Point mutations in an antibody Fv modelled against a conserved conjugative plasmid protein

The target is a conserved conjugative plasmid protein from Sulfolobus acidocaldarius, or possibly one domain of it. The site spans a helical surface and neighboring strands joined by an arginine-bearing loop.

Target sequence: MSRLVIEMSIRHKELSEIEQRVLRFLLKNDGTALSDIIEKTRSSPNSVTSALRELIEVGLVEERREEVFPRRRFLYLTGKGKVVAKKLDEIYSLLEN

Starting Fv: VH: EVQLVESGGGLVQPGGSLRLSCAASGFTFSNIYLDWVRQAPGKGLEWVADVNWDSGNAIYNQRFKGRFTLSVDRSKNTLYLQMNSLRAEDTAVYYCARDKSFSAAFDYWGQGTLVTVSS VL: DIQMTQSPSSLSASVGDRVTITCKASQDIITELAWYQQKPGKAPKLLIYSAFILQTGVPSRFSGSGSGTDFTLTISSLQPEDFATYYCQQDDEDPYTFGQGTKVEIK

Structure prediction before any mutation:
Amino acid sequence: MSRLVIEMSIRHKELSEIEQRVLRFLLKNDGTALSDIIEKTRSSPNSVTSALRELIEVGLVEERREEVFPRRRFLYLTGKGKVVAKKLDEIYSLLEN
Amino acid sequence: EVQLVESGGGLVQPGGSLRLSCAASGFTFSNIYLDWVRQAPGKGLEWVADVNWDSGNAIYNQRFKGRFTLSVDRSKNTLYLQMNSLRAEDTAVYYCARDKSFSAAFDYWGQGTLVTVSS
Amino acid sequence: DIQMTQSPSSLSASVGDRVTITCKASQDIITELAWYQQKPGKAPKLLIYSAFILQTGVPSRFSGSGSGTDFTLTISSLQPEDFATYYCQQDDEDPYTFGQGTKVEIK
Repeated sequence: MSRLVIEMSIRHKELSEIEQRVLRFLLKNDGTALSDIIEKTRSSPNSVTSALRELIEVGLVEERREEVFPRRRFLYLTGKGKVVAKKLDEIYSLLEN
Repeated sequence: EVQLVESGGGLVQPGGSLRLSCAASGFTFSNIYLDWVRQAPGKGLEWVADVNWDSGNAIYNQRFKGRFTLSVDRSKNTLYLQMNSLRAEDTAVYYCARDKSFSAAFDYWGQGTLVTVSS
Repeated sequence: DIQMTQSPSSLSASVGDRVTITCKASQDIITELAWYQQKPGKAPKLLIYSAFILQTGVPSRFSGSGSGTDFTLTISSLQPEDFATYYCQQDDEDPYTFGQGTKVEIK
């Protein structure tokens, strides 16, 4: 965990571990259904649901509903969300090496 | 303050038509769905239809196929439900409700308007 | 269409009781479930959305749990104003559908 992530969290909120995972997943998989996010982050439905609601509230993620049956909901990074997710990826890349 | 006010209910004979109105105020209309939900006397709730306020795209419960039509008048912030070929089983209180795409639920409801279909 | 089945259809309880109402979906709806309270002559009032998230202004004695197909609404200590009919509703896919209701009556 770097000071950059902490500084961004302190200004608005701290991002939980699951919230960070969801952001980084969406960076590579923008426009994904809730069920796929749950599966690919290997997290419980309730923890992902809670994370997504928080990320939407702070303006990092948005939800769009299909206009045709079954009108599934898909999750996208906002412009701000993409910036935050890229910073997180940079941090984790540094930790790897 | 969010407000949804239905009107246009009343007594109509089978086969008749009626247009319901839902006057909406007190919130931004960006990224919003407005819905009609009905409740027959002494019975549960049944979703009728909704419209995406921004696109005007309407989706209907197939049970009402071809008989009910939604429309919006953005200049009056009003949603309409045109009901045709009415039947006795359409007798119900009709509620207007708001469903934000991010909320996944109906967070505001009007008081409802009663439609009675009988001879 | 997704069928929503509530249990029980009605129950009698006293002020202070813990009340549990269940709702079963005919298919996996993940967490796309809401709970409503309705009093006679009034519109429904949203209590819980996304299976477990409390709507603003709703007392903390209300809570929701579950995911997938099995969901529960709990009232931890029943109050006089909680005697009403409760409905679950899925909004995972259209047509959005409601359970048949659970009437909570004073014993």

All structures and binding outcomes described here are computational predictions, not measurements. Numbering is sequential along each chain. Fv residues are marked VH or VL, and unmarked residues belong to the target. Each round is built on and compared with the baseline, the best design so far.

In round 1, VL T31A in CDR-L1 is expected to reduce affinity sharply. The threonine lies against P45 and hydrogen-bonds to T49 on the helical surface. Alanine has no hydroxyl and less bulk, and the mutant cannot be placed reliably on the target, suggesting that this small polar contact helps position the Fv.

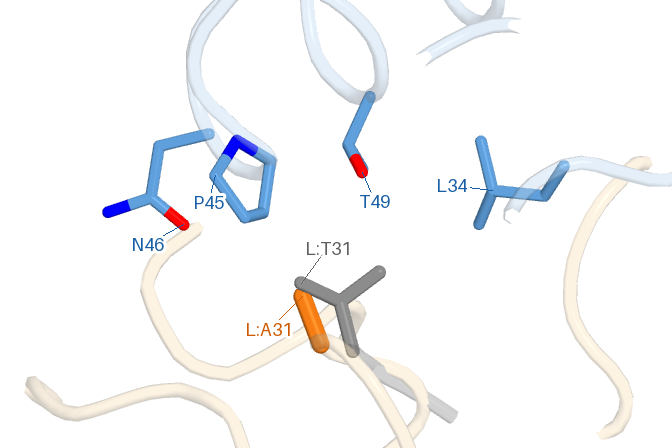
VL T31A near target L34, P45, N46 and T49, with the old side chain gray, the new one orange and target residues blue. Throughout, dashed lines are the polar contacts of just the one model drawn; the text goes by what most predictions agree on, which may be fewer bonds.

Round 2 introduces VL D91I in CDR-L3, and predicted affinity is essentially unchanged. The aspartate rests against R73, forming a salt bridge and a backbone hydrogen bond, whereas isoleucine only grazes it. New packing of VL Y96 on R71 may offset the loss. The mutation is not kept.

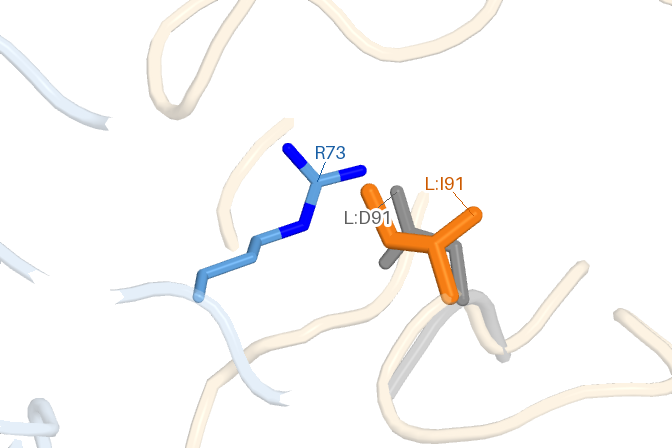
VL D91I beside target R73.

With VL E93L, also in CDR-L3, the modelled interface improves in round 3. Both side chains pack on P70, but leucine offers the proline ring a nonpolar partner without a charge to desolvate, which may explain the gain. The neighboring VL D94 now packs on F69 and P70, while VH Y33 loses its hydrogen bond to E67. This design becomes the baseline.

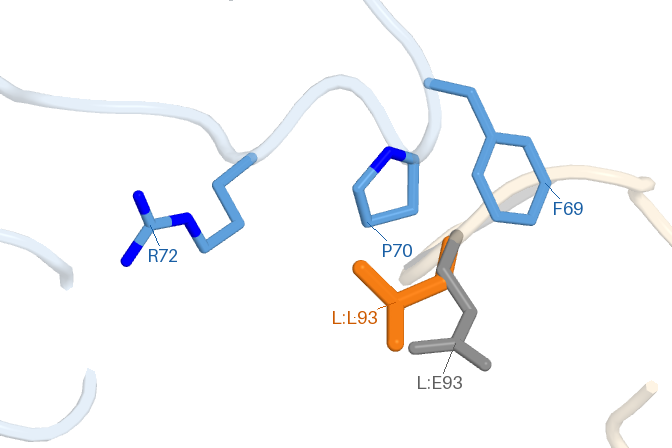
VL E93L with target F69, P70 and R72.

The framework mutation VL Y49F, in round 4, is computed to be neutral. Removing the hydroxyl eliminates a hydrogen bond to R53 and leaves the ring in only marginal contact. That bond appears to contribute little, and the baseline keeps tyrosine.

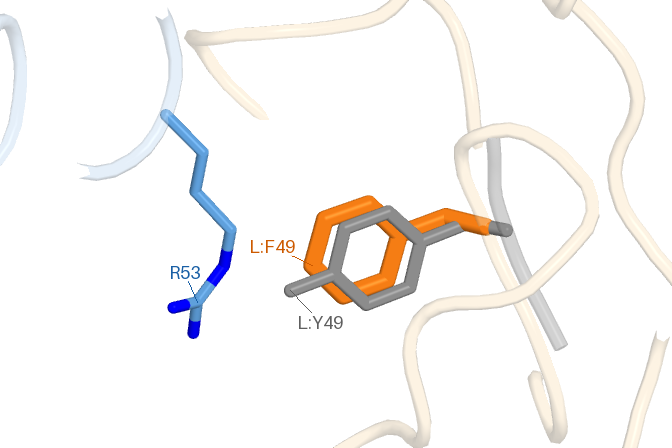
VL Y49F beside target R53.

In round 5, VL F52W in CDR-L2 is computed to be strongly unfavorable. Phenylalanine lies against N46 and T49, but with tryptophan no dependable binding arrangement emerges. The larger indole may not fit against this helix, although there is no trustworthy structure to confirm a clash.

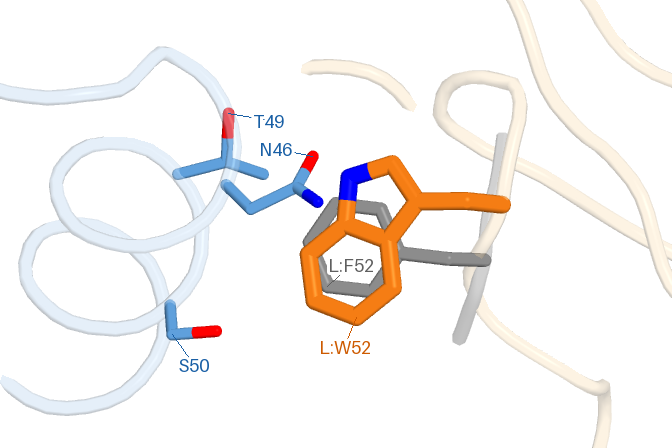
VL F52W with target N46, T49 and S50.

VH D99E in CDR-H3 leaves the expected affinity about the same in round 6. The longer acid preserves the salt bridge to R65. Elsewhere, VL E32 comes close to the like-charged E63 and VL D91 loses its salt bridge to R73, with no evident net cost. The baseline stands.

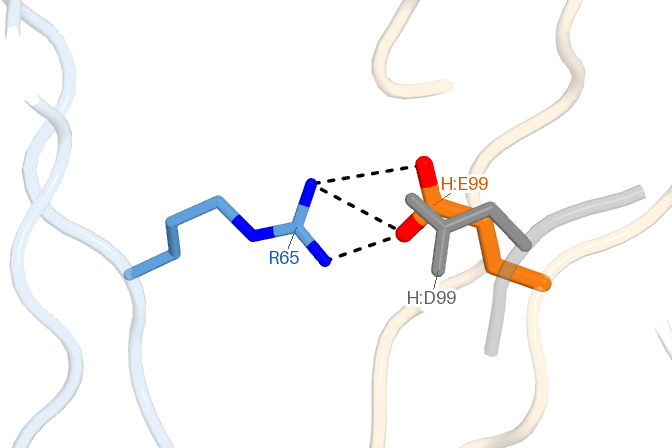
VH D99E beside target R65.

Round 7 tests VH I59K in CDR-H2, which is predicted to bind much more weakly. Isoleucine packs on R71. Lysine also does so, and additionally lies against E67 and hydrogen-bonds to its backbone, but VL D94 no longer packs on P70. A positive charge beside R71 plausibly costs more than the added contacts return.

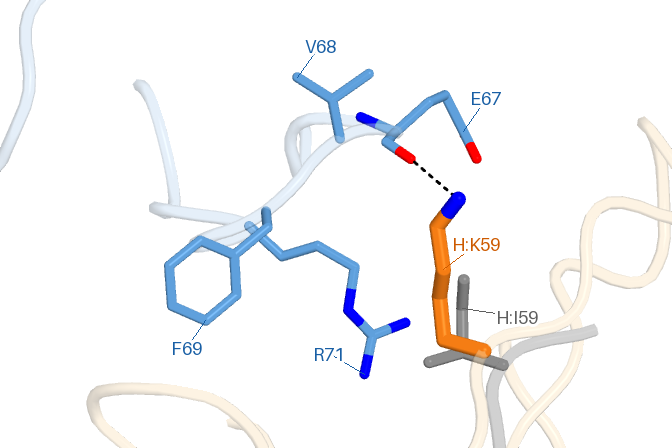
VH I59K with target E67, V68, F69 and R71.

With VL D94W in CDR-L3, the modelled interface deteriorates in round 8. The aspartate packs along F69, P70 and R71, makes a backbone-to-backbone hydrogen bond with P70 and forms a salt bridge with R71. Tryptophan retains only the packing on F69 and P70, although VH Y33 gains contact with R71. Its bulk may hold the two loops too far apart for their backbones to pair.

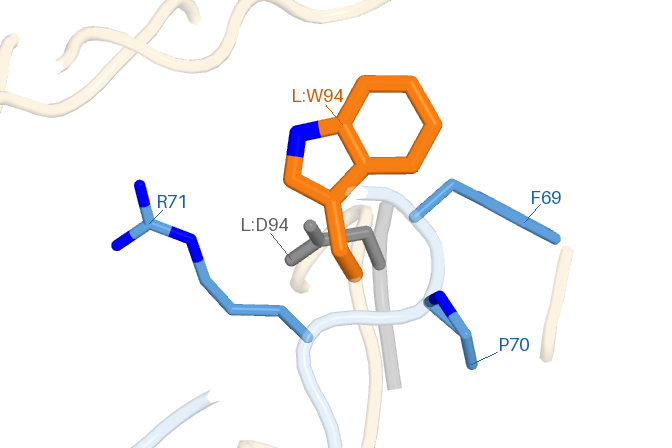
VL D94W with target F69, P70 and R71.

In round 9, VH D99T has little effect on predicted affinity. The salt bridge to R65 disappears, and threonine makes no persistent contact with the target. Together with round 6, this suggests that the acid is dispensable here, but neither replacement is adopted.

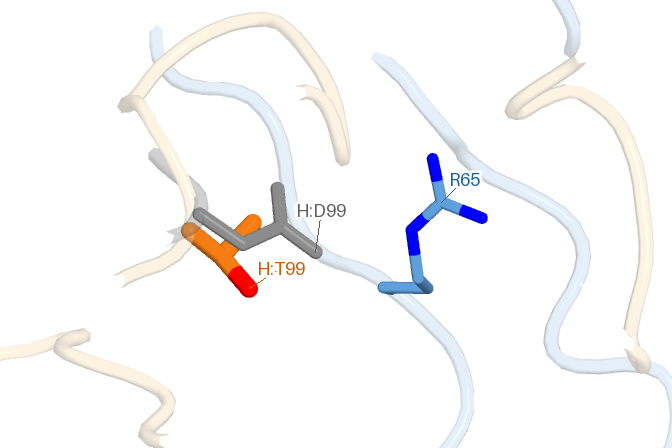
VH D99T near target R65.

Round 10 makes VL Y96Q in CDR-L3, and the modelled interface is comparable to the baseline. Tyrosine hydrogen-bonds to R65 and R71, which glutamine hardly reaches, and VL E32 loses its salt bridge to R73. New packing of VH I59 on F69 and VH F102 on L75 may compensate. Tyrosine is retained.

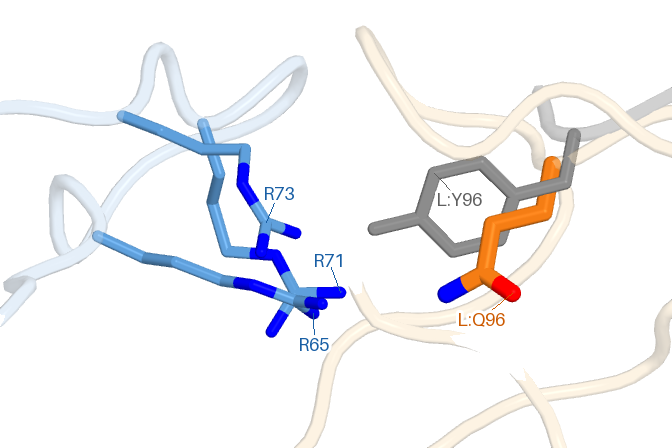
VL Y96Q with target R65, R71 and R73.

VH S101Q in CDR-H3, the mutation of round 11, is expected to leave affinity much as it is. Serine only brushes E63 and R65, and glutamine only brushes E63, so the longer polar side chain finds no firm partner. The salt bridge from VL D91 to R73 is lost without apparent penalty. The baseline is unchanged.

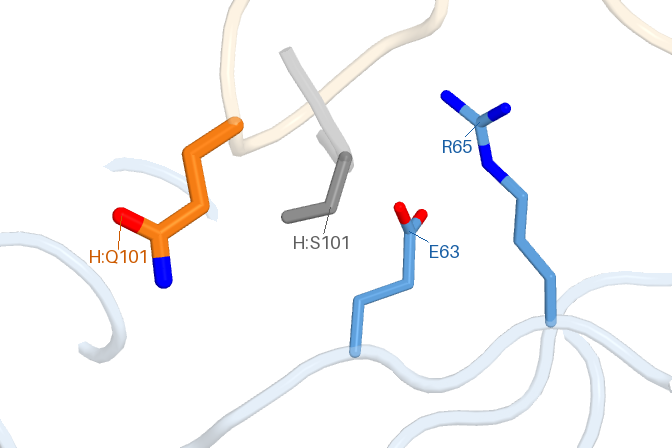
VH S101Q near target E63 and R65.

For VH F102I in CDR-H3, round 12 predicts no appreciable change in binding. Phenylalanine covers L52 and I56, while isoleucine keeps only I56, and the hydrogen bond from VL Y49 to R53 is lost. A smaller hydrophobic side chain seems sufficient for this patch but offers no advantage, so phenylalanine stays.

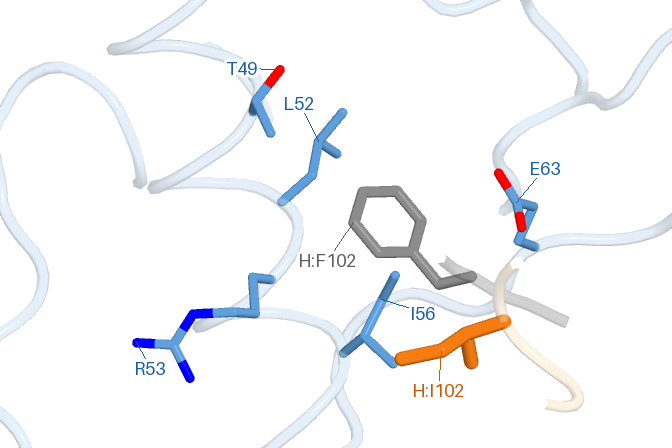
VH F102I with target T49, L52, R53, I56 and E63.

In round 13, VH Y33W in CDR-H1 is expected to reduce affinity substantially. Tyrosine packs on R65, and tryptophan packs on both R65 and R71. The contacts do not explain the decline, though the larger ring may sit poorly between the arginines.

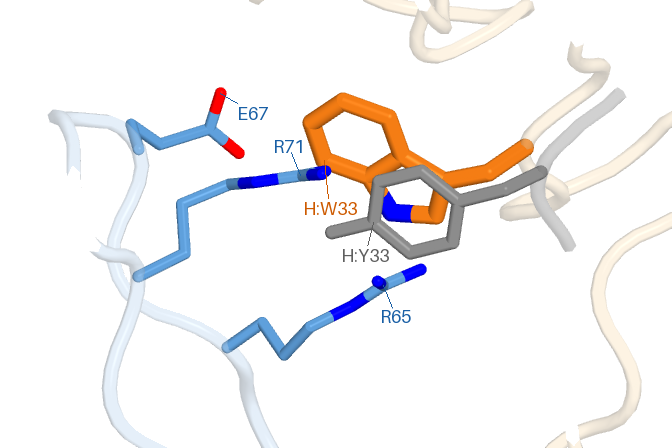
VH Y33W with target R65, E67 and R71.

VL L93D, in round 14, is computed to be unfavorable. Leucine rests on P70, whereas the short, charged aspartate scarcely meets it, and VL D94 also loses its packing there. With round 3, this suggests that the position needs both reach and nonpolar surface. Leucine remains in the baseline.

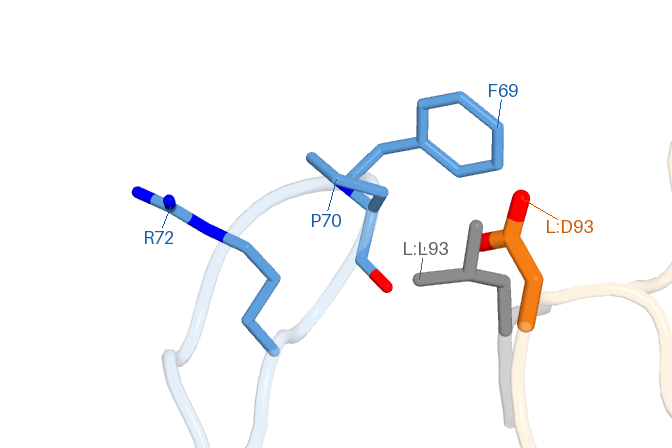
VL L93D with target F69, P70 and R72.

Round 15 introduces VL D94T, which is predicted to bind much more tightly. Threonine gives up the salt bridge to R71 and the packing on F69 and P70. However, it preserves the backbone pairing with P70, adds a hydrogen bond to that residue's backbone, presumably through its hydroxyl, and still packs on R71. VH Y33 and VH D50 now also pack on R71, VH N57 trades a hydrogen bond to E67 for one to R71, and VL D91 loses its salt bridge to R73. Since tryptophan also removes the charge, the gain more likely reflects a compact hydrogen-bonding side chain that lets the loops fit closely. The mutation is kept.

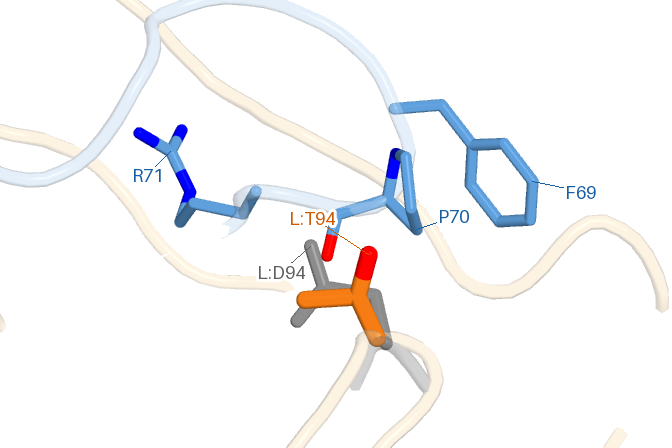
VL D94T with target F69, P70 and R71.

The best design overall carries VL E93L/D94T, with VH unchanged. Its interface is modelled with confidence, and it is predicted to bind much more tightly than the starting Fv.

Final Fv: VH: EVQLVESGGGLVQPGGSLRLSCAASGFTFSNIYLDWVRQAPGKGLEWVADVNWDSGNAIYNQRFKGRFTLSVDRSKNTLYLQMNSLRAEDTAVYYCARDKSFSAAFDYWGQGTLVTVSS VL: DIQMTQSPSSLSASVGDRVTITCKASQDIITELAWYQQKPGKAPKLLIYSAFILQTGVPSRFSGSGSGTDFTLTISSLQPEDFATYYCQQDDLTPYTFGQGTKVEIK

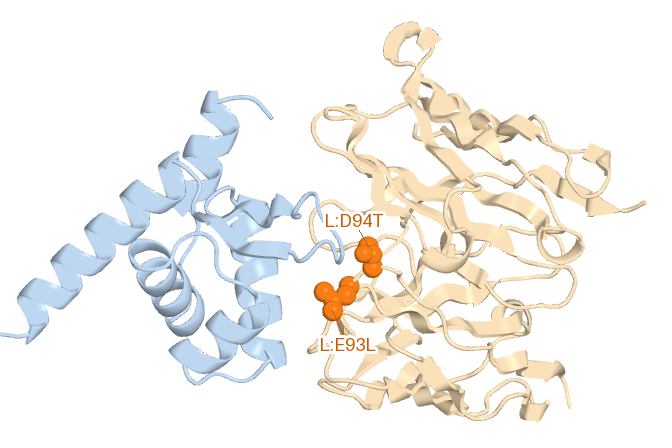
The final complex, with the target pale blue, the Fv pale orange and the side chains that differ from the start shown as orange spheres.

The predictions favor a close fit to the target loop from E67 to R72. This calls for a nonpolar side chain such as leucine at VL 93, against P70 and R72, and a small hydrogen-bonding one such as threonine at VL 94, against the P70 backbone. R71 is best surrounded by tyrosine at VH 33 and uncharged isoleucine at VH 59, with VH D50 supplying a salt bridge and VH N57 a hydrogen bond, though these last two are untested by mutation. On the helical surface, the predictions favor threonine at VL 31 for P45 and T49, and phenylalanine at VL 52 for N46 and T49. Either hydrophobic residue tried at VH 102 serves for I56.

Although the site is rich in arginine, more acid is not necessarily favored. The salt bridges from VL D91 and VH D99, and the hydrogen bonds from VL Y49 and VL Y96, can each be given up singly at little predicted cost. The changes to avoid, according to the predictions, are tryptophan at VH 33, VL 52 or VL 94, lysine at VH 59, an acid at VL 93 and alanine at VL 31.